# Reading substitutions in a minibinder against a DUF1232 protein

The target is a DUF1232 domain-containing protein from Caulobacter: MPDVGERIFRRFARLFGAMCFIYAAVCAAQKTLHDLSPDRFPDAGGLDKFLIFLALGYCLTLLARIDEKLDRLKVDRQG

The starting design is a 71-residue minibinder: HLAQIASAISQYRAYRLKMQLKKLKADNKGNPEITKEAEELLKEIKEIQELQFKIMKLMIKLEAKEAAENA

Predicted starting complex, target first:
Amino acid sequence: MPDVGERIFRRFARLFGAMCFIYAAVCAAQKTLHDLSPDRFPDAGGLDKFLIFLALGYCLTLLARIDEKLDRLKVDRQG
Amino acid sequence: HLAQIASAISQYRAYRLKMQLKKLKADNKGNPEITKEAEELLKEIKEIQELQFKIMKLMIKLEAKEAAENA
């Protein structure tokens, strides 16, 4: 598989992690607004959605870091 | 749907990385610097997989909560 394909996949995984963090921020904002003004801002999944998206973004970030370390090990082996 | 897709991607990525690290370790037997680093990364992946299980349990809990609210 070409190295370009792996670079593209890493970019998509990073983008997806950022999307998860953005959704976590949206969930936290919705929860805060719901607590302040429940009539205007319904609880759209609440704390559970926040934790899920936050944890998913964290997993994707950690896996991206491991992927980078693996790439360095592959280069060292070949080089 | 986002949470399900993100969970699938993270699980696939963890599995793929684990397999690649096992192969790298097998290919470089006799080089303790590479095999030691590979073992450390495998331990990190194991911890991430445990976190993935916790995330799946939260997703199941959320689905059950939404089902109860719709009942």

The site is a largely hydrophobic surface on the target's helices. The binder's first helix runs past target F53, F16, F9, L63 and L70, while its second follows target I66, C59, L56 and I52. Charged target residues, including R10, K49, D67, K69 and R77, lie along this surface.

All structures and outcomes here are computed rather than measured, with each effect drawn from a comparison of predicted interfaces. Each variant is built on the baseline, the best design so far, and a substitution is carried forward only if it improves on that design.

## 1. L58M

Suppose L58M is introduced into the binder. What happens to its binding?

Prediction: Probably little change at all. L58, in the binder's second helix, rests against target I52. The longer, more flexible methionine keeps that contact and also reaches target L51, but the added reach brings no clear benefit. The starting design remains the baseline.

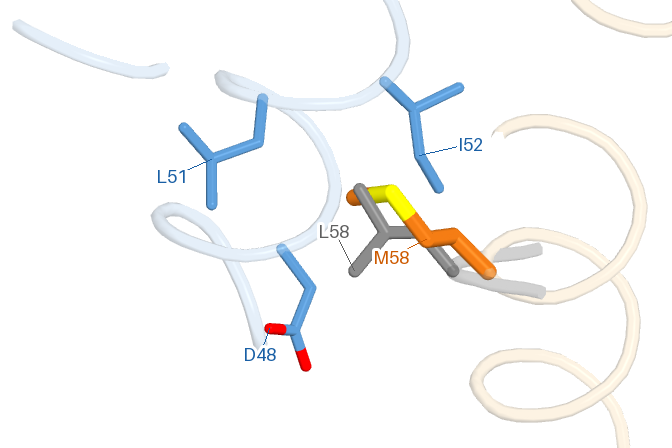
Binder L58M beside target D48, L51 and I52, with the old side chain gray, the new one orange and target residues blue. The close-ups each come from a single predicted structure, whose polar contacts are dashed; the discussion ignores those that don't recur across predictions.

## 2. I9L

I plan to introduce I9L. What happens to binding?

Prediction: Binding is expected to stay put. I9, in the binder's first helix, touches target F16. Leucine branches farther from the backbone and meets target F9, A13 and L60 as well. Having more neighbors does not necessarily make a better interface, and I9 stays.

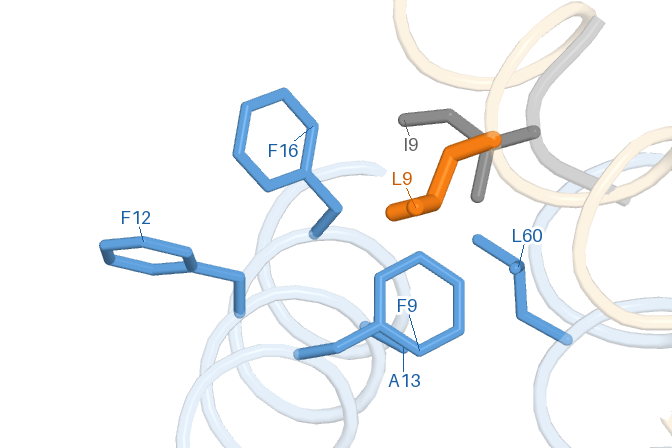
Binder I9L among target F9, F12, A13, F16 and L60.

## 3. L2I

Is the L2I variant worth pursuing for binding?

Prediction: Not for binding, which is modelled as about the same. Near the start of the first helix, binder L2 lies against the aromatic target residues F16, Y23 and F53. Isoleucine retains only Y23, which suggests some latitude in how this end fits. The baseline keeps L2.

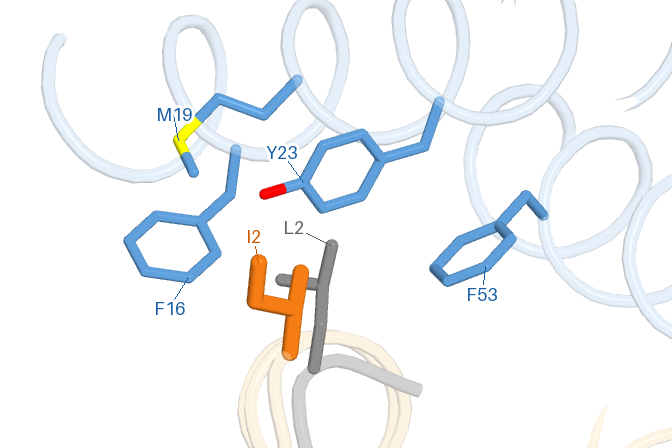
Binder L2I with target F16, M19, Y23 and F53.

## 4. E66D

Does binding survive E66D intact?

Prediction: Yes, it is predicted to remain intact. Binder E66, late in the second helix, only grazes target K49. Aspartate keeps the negative charge on a shorter side chain and makes no lasting contact. There is apparently little to lose here, and the baseline is unchanged.

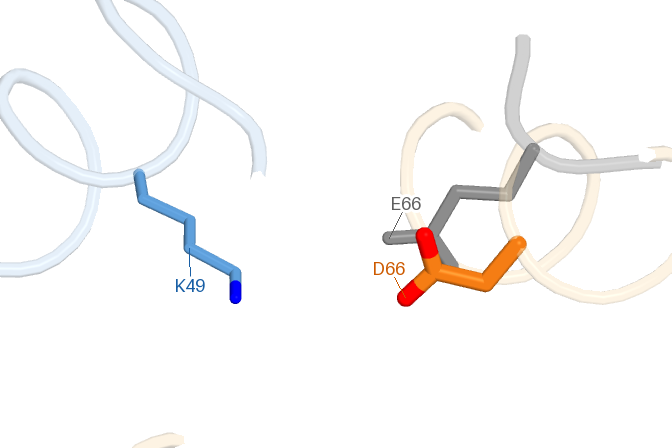
Binder E66D near target K49.

## 5. R13Y

How does R13Y affect this binder compared with the baseline?

Prediction: The variant probably outperforms the baseline. Binder R13, in the first helix, lies against target F9, A13, L63 and A64. It forms a salt bridge with target D67, but also brings its positive charge close to target R10. Tyrosine keeps those nonpolar neighbors, rests against D67 and hydrogen-bonds to it.

A plausible reading is that a neutral ring suits this hydrophobic patch and relieves the repulsion, while the hydroxyl still gives the aspartate a partner. The gain comes even though binder E44 loses its salt bridge to target K69 and binder L62 loses touch with target I52. R13Y joins the baseline.

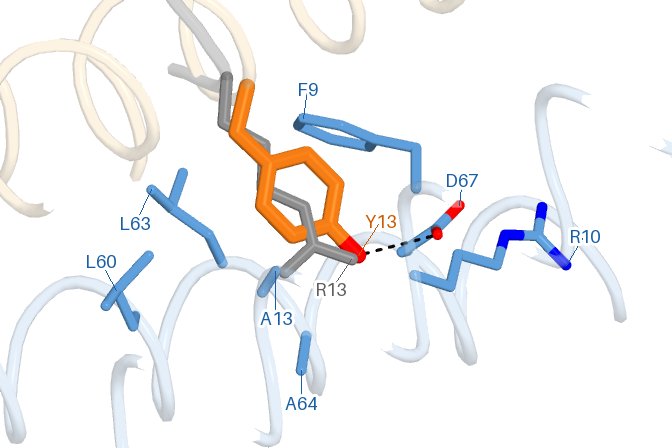
Binder R13Y among target F9, R10, A13, L63, A64 and D67.

## 6. Y15F

Suppose the binder receives Y15F. What would its binding do?

Prediction: It would probably change very little. Position 15 in the binder's first helix makes no consistent contact with the target, with or without the hydroxyl. Elsewhere, a salt bridge appears between binder E66 and target K49, to no evident advantage. Y15 stays.

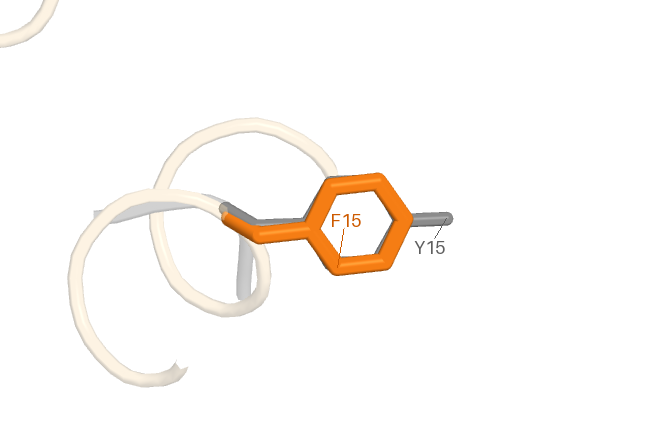
Binder Y15F, with no target residue close enough to be drawn.

## 7. I9L with Y13 present

I plan to introduce I9L into the baseline that now carries Y13. What happens to binding?

Prediction: Computed binding holds steady. In this background, binder I9 already touches target F9, A13 and F16, and leucine adds only target L60. The two isomers seem interchangeable whether arginine or tyrosine sits a helical turn away. I9 is retained.

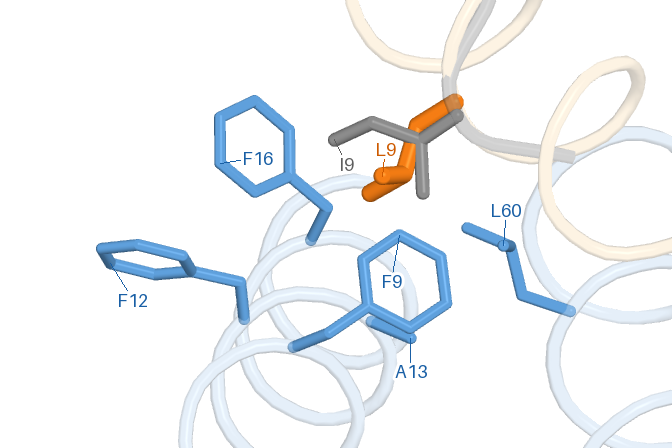
Binder I9L alongside target F9, F12, A13, F16 and L60.

## 8. E44Q

Is E44Q worth taking further for binding?

Prediction: No, predicted binding is essentially unchanged. In the current baseline, E44 of the binder's second helix only brushes target I66 and K69. Glutamine, similar in shape but neutral, does the same. The charge therefore seems to contribute little, and the substitution is set aside.

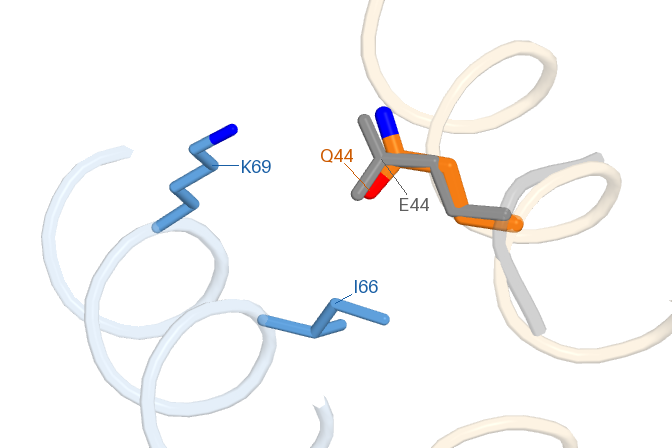
Binder E44Q beside target I66 and K69.

## 9. I9V

Does binding come through I9V intact?

Prediction: Yes, it is expected to hold. Valine is a carbon smaller than isoleucine, yet still reaches target F9, A13 and F16. Elsewhere, binder L62 regains target I52, while binder N28 loses a hydrogen bond to target R77. All three aliphatic side chains tried at binder position 9 appear adequate, and I9 stays.

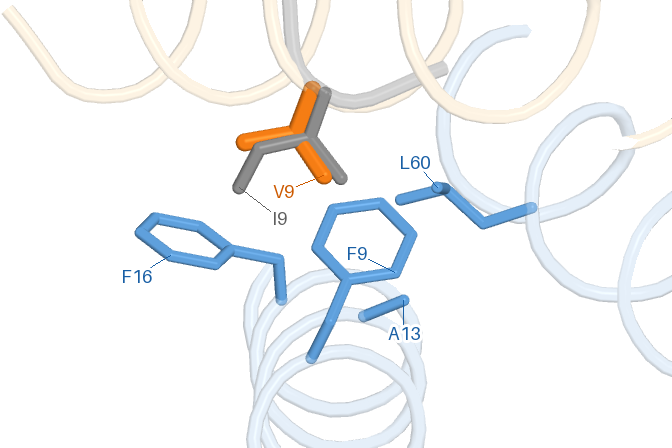
Binder I9V with target F9, A13, F16 and L60.

## 10. L24M

How does the L24M variant compare with the baseline?

Prediction: It probably matches the baseline. Binder L24, toward the end of the first helix, leans on target L73. Methionine preserves this hydrophobic contact and extends to target K74, and the salt bridge from binder E44 to target K69 returns. These additions yield no clear gain, so L24 remains.

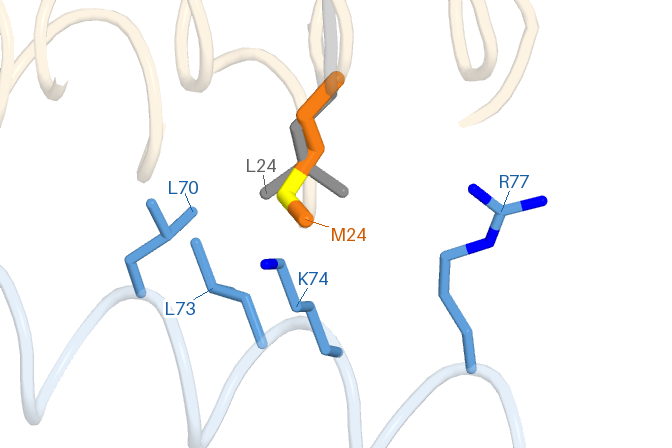
Binder L24M near target L70, L73, K74 and R77.

## 11. A26K

Suppose A26K is made in the binder. What becomes of its binding?

Prediction: It likely stays much the same. Binder A26, late in the first helix, has no stable contact with the target, and the long, positively charged lysine finds none either. That probably explains why so large a chemical change is tolerated. It is not carried forward.

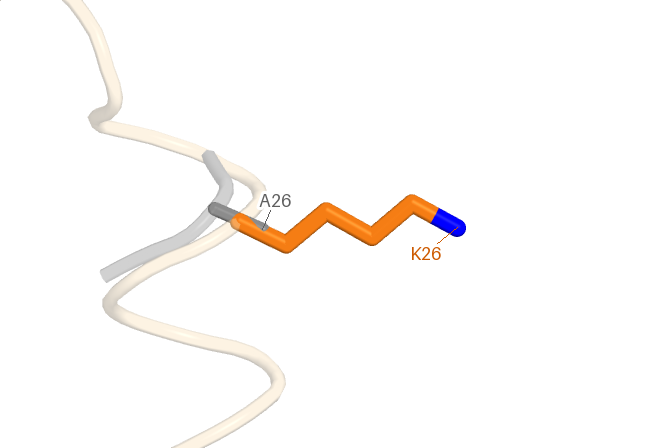
Binder A26K, with no target residue near enough to show.

## 12. N28I

I plan to make the N28I substitution. How does binding respond?

Prediction: Modelled binding stays put. N28, in the binder's first helix, lies against target R77 and hydrogen-bonds to it. Isoleucine keeps the contact, but its nonpolar side chain cannot make the bond. That bond appears dispensable, though nothing is gained by removing it, and N28 stays.

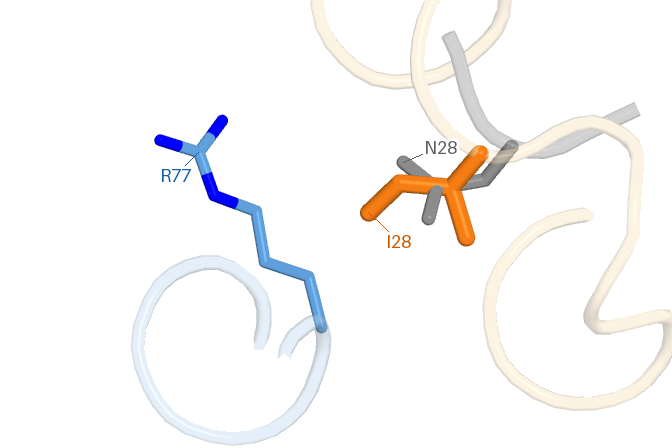
Binder N28I beside target R77.

## 13. L62W

Is the L62W variant worth pursuing for binding?

Prediction: Not for binding, where little difference is expected. In the baseline, L62 of the binder's second helix touches target K49. The much larger tryptophan also reaches target I52, and binder E44 again pairs with target K69. There seems to be room for bulk here but no reward for it, so the leucine is kept.

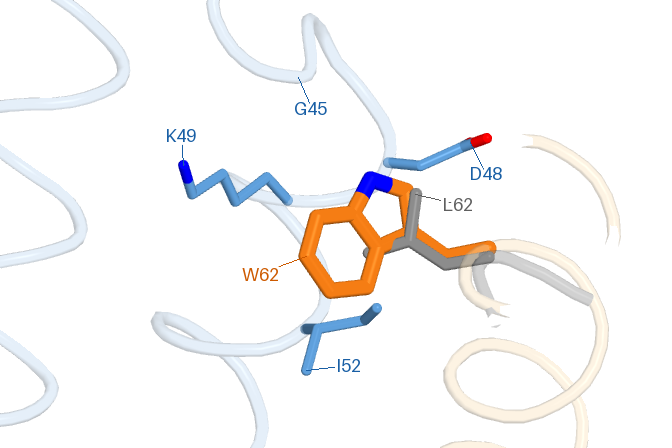
Binder L62W with target G45, D48, K49 and I52.

## 14. I48L

Does binding survive I48L intact?

Prediction: Yes, computed binding is preserved. Binder I48, midway along the second helix, nestles against target C59, L62 and L63, as does leucine. Elsewhere, binder I9 picks up target F12 and binder E44 bridges to target K69, while binder A14 loses target L63. Either isomer seems to cover this hydrophobic stretch, and I48 stays.

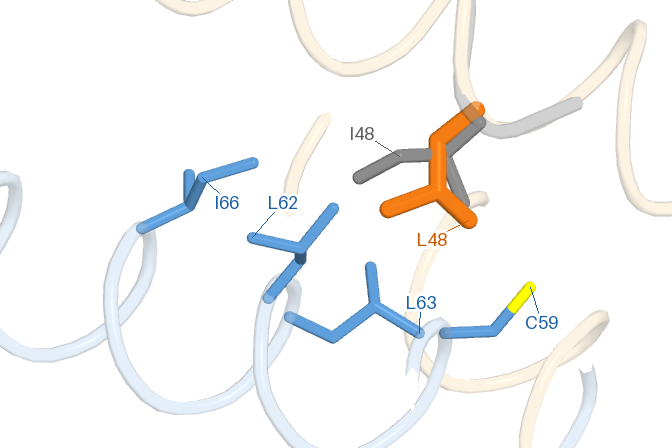
Binder I48L among target C59, L62, L63 and I66.

## 15. H1S

How does the binder with H1S fare against the baseline?

Prediction: It probably outperforms the baseline by a wide margin. Binder position 1 sits in the loop just before the first helix, where neither histidine nor serine holds a contact with the target. Farther away, binder L62 regains target I52, and binder N28 loses both its hydrogen bond and its packing with target R77.

These contacts do not explain so large a gain. Serine often caps the beginning of a helix by accepting a hydrogen bond from the backbone, so it may steady the first helix, but this is only an inference. H1S joins R13Y in the baseline.

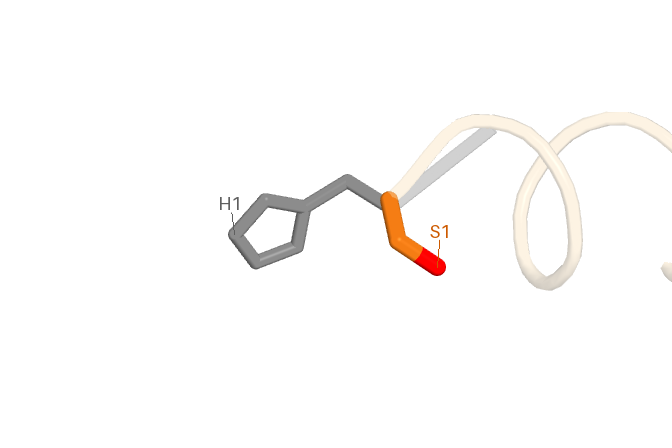
Binder H1S, with no target residue close enough to be drawn.

## 16. Y12F

Suppose Y12F is introduced into the binder. What happens to its binding?

Prediction: Probably very little. Binder Y12, in the first helix, rests against target F9, and phenylalanine does likewise. The ring appears sufficient for this contact without the hydroxyl. The baseline keeps Y12.

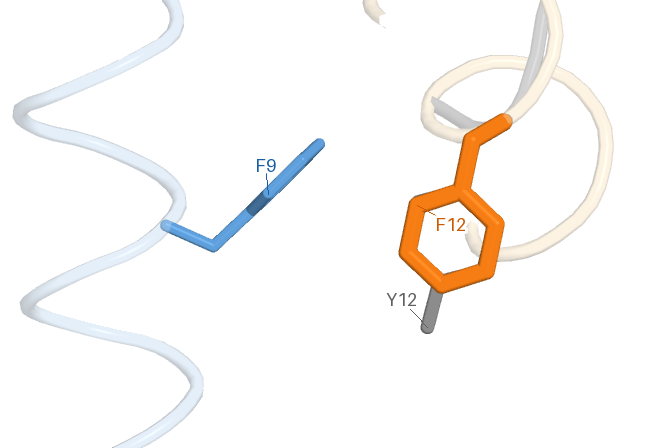
Binder Y12F beside target F9.

## The resulting design

The best design overall carries H1S and R13Y. It is predicted to be far better than the starting design, and its interface is modelled with confidence.

Its sequence is: SLAQIASAISQYYAYRLKMQLKKLKADNKGNPEITKEAEELLKEIKEIQELQFKIMKLMIKLEAKEAAENA

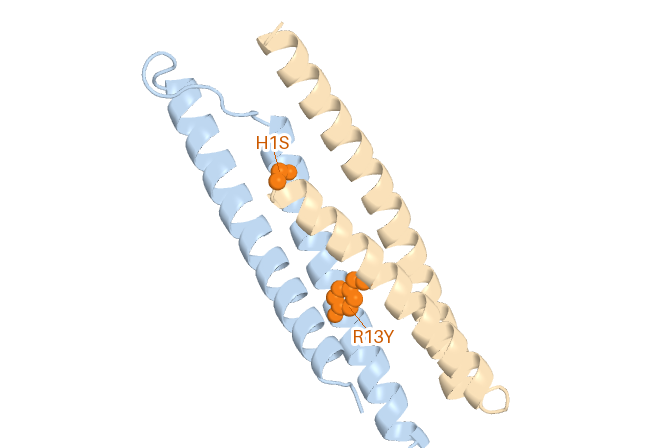
The whole final complex, with the target pale blue, the binder pale orange and the side chains that differ from the start as orange spheres.

## What this target wants from a binder

The predictions favor two helices that present a long hydrophobic face. On the first, binder L2, I5 and I9 gather around target F16, while binder L17, L21 and L24 follow target L63, L70 and L73. On the second, binder L41, I45, I48, L51, I55, L58 and M59 cover the target from I66 to I52. Many of these positions are never varied, so their importance is inferred from contacts. Where they are varied, at binder positions 2, 9, 24, 48 and 58, a similar nonpolar side chain does about equally well.

At binder position 13, the predictions favor tyrosine over arginine, probably because it combines a neutral ring against target F9, A13, L63 and A64 with a hydrogen bond to target D67. At binder position 1 they strongly favor serine over histidine, for reasons the contacts leave open.

Complementary charges line the final interface, with binder R16, E33, E44 and K61 paired with target E6, R77, K69 and D48, respectively. No variant shows that such a bridge improves the design by itself. The predictions suggest avoiding a positive charge at binder position 13, close to target R10, and they give little reason to add bulk or lengthen a side chain merely to collect more contacts.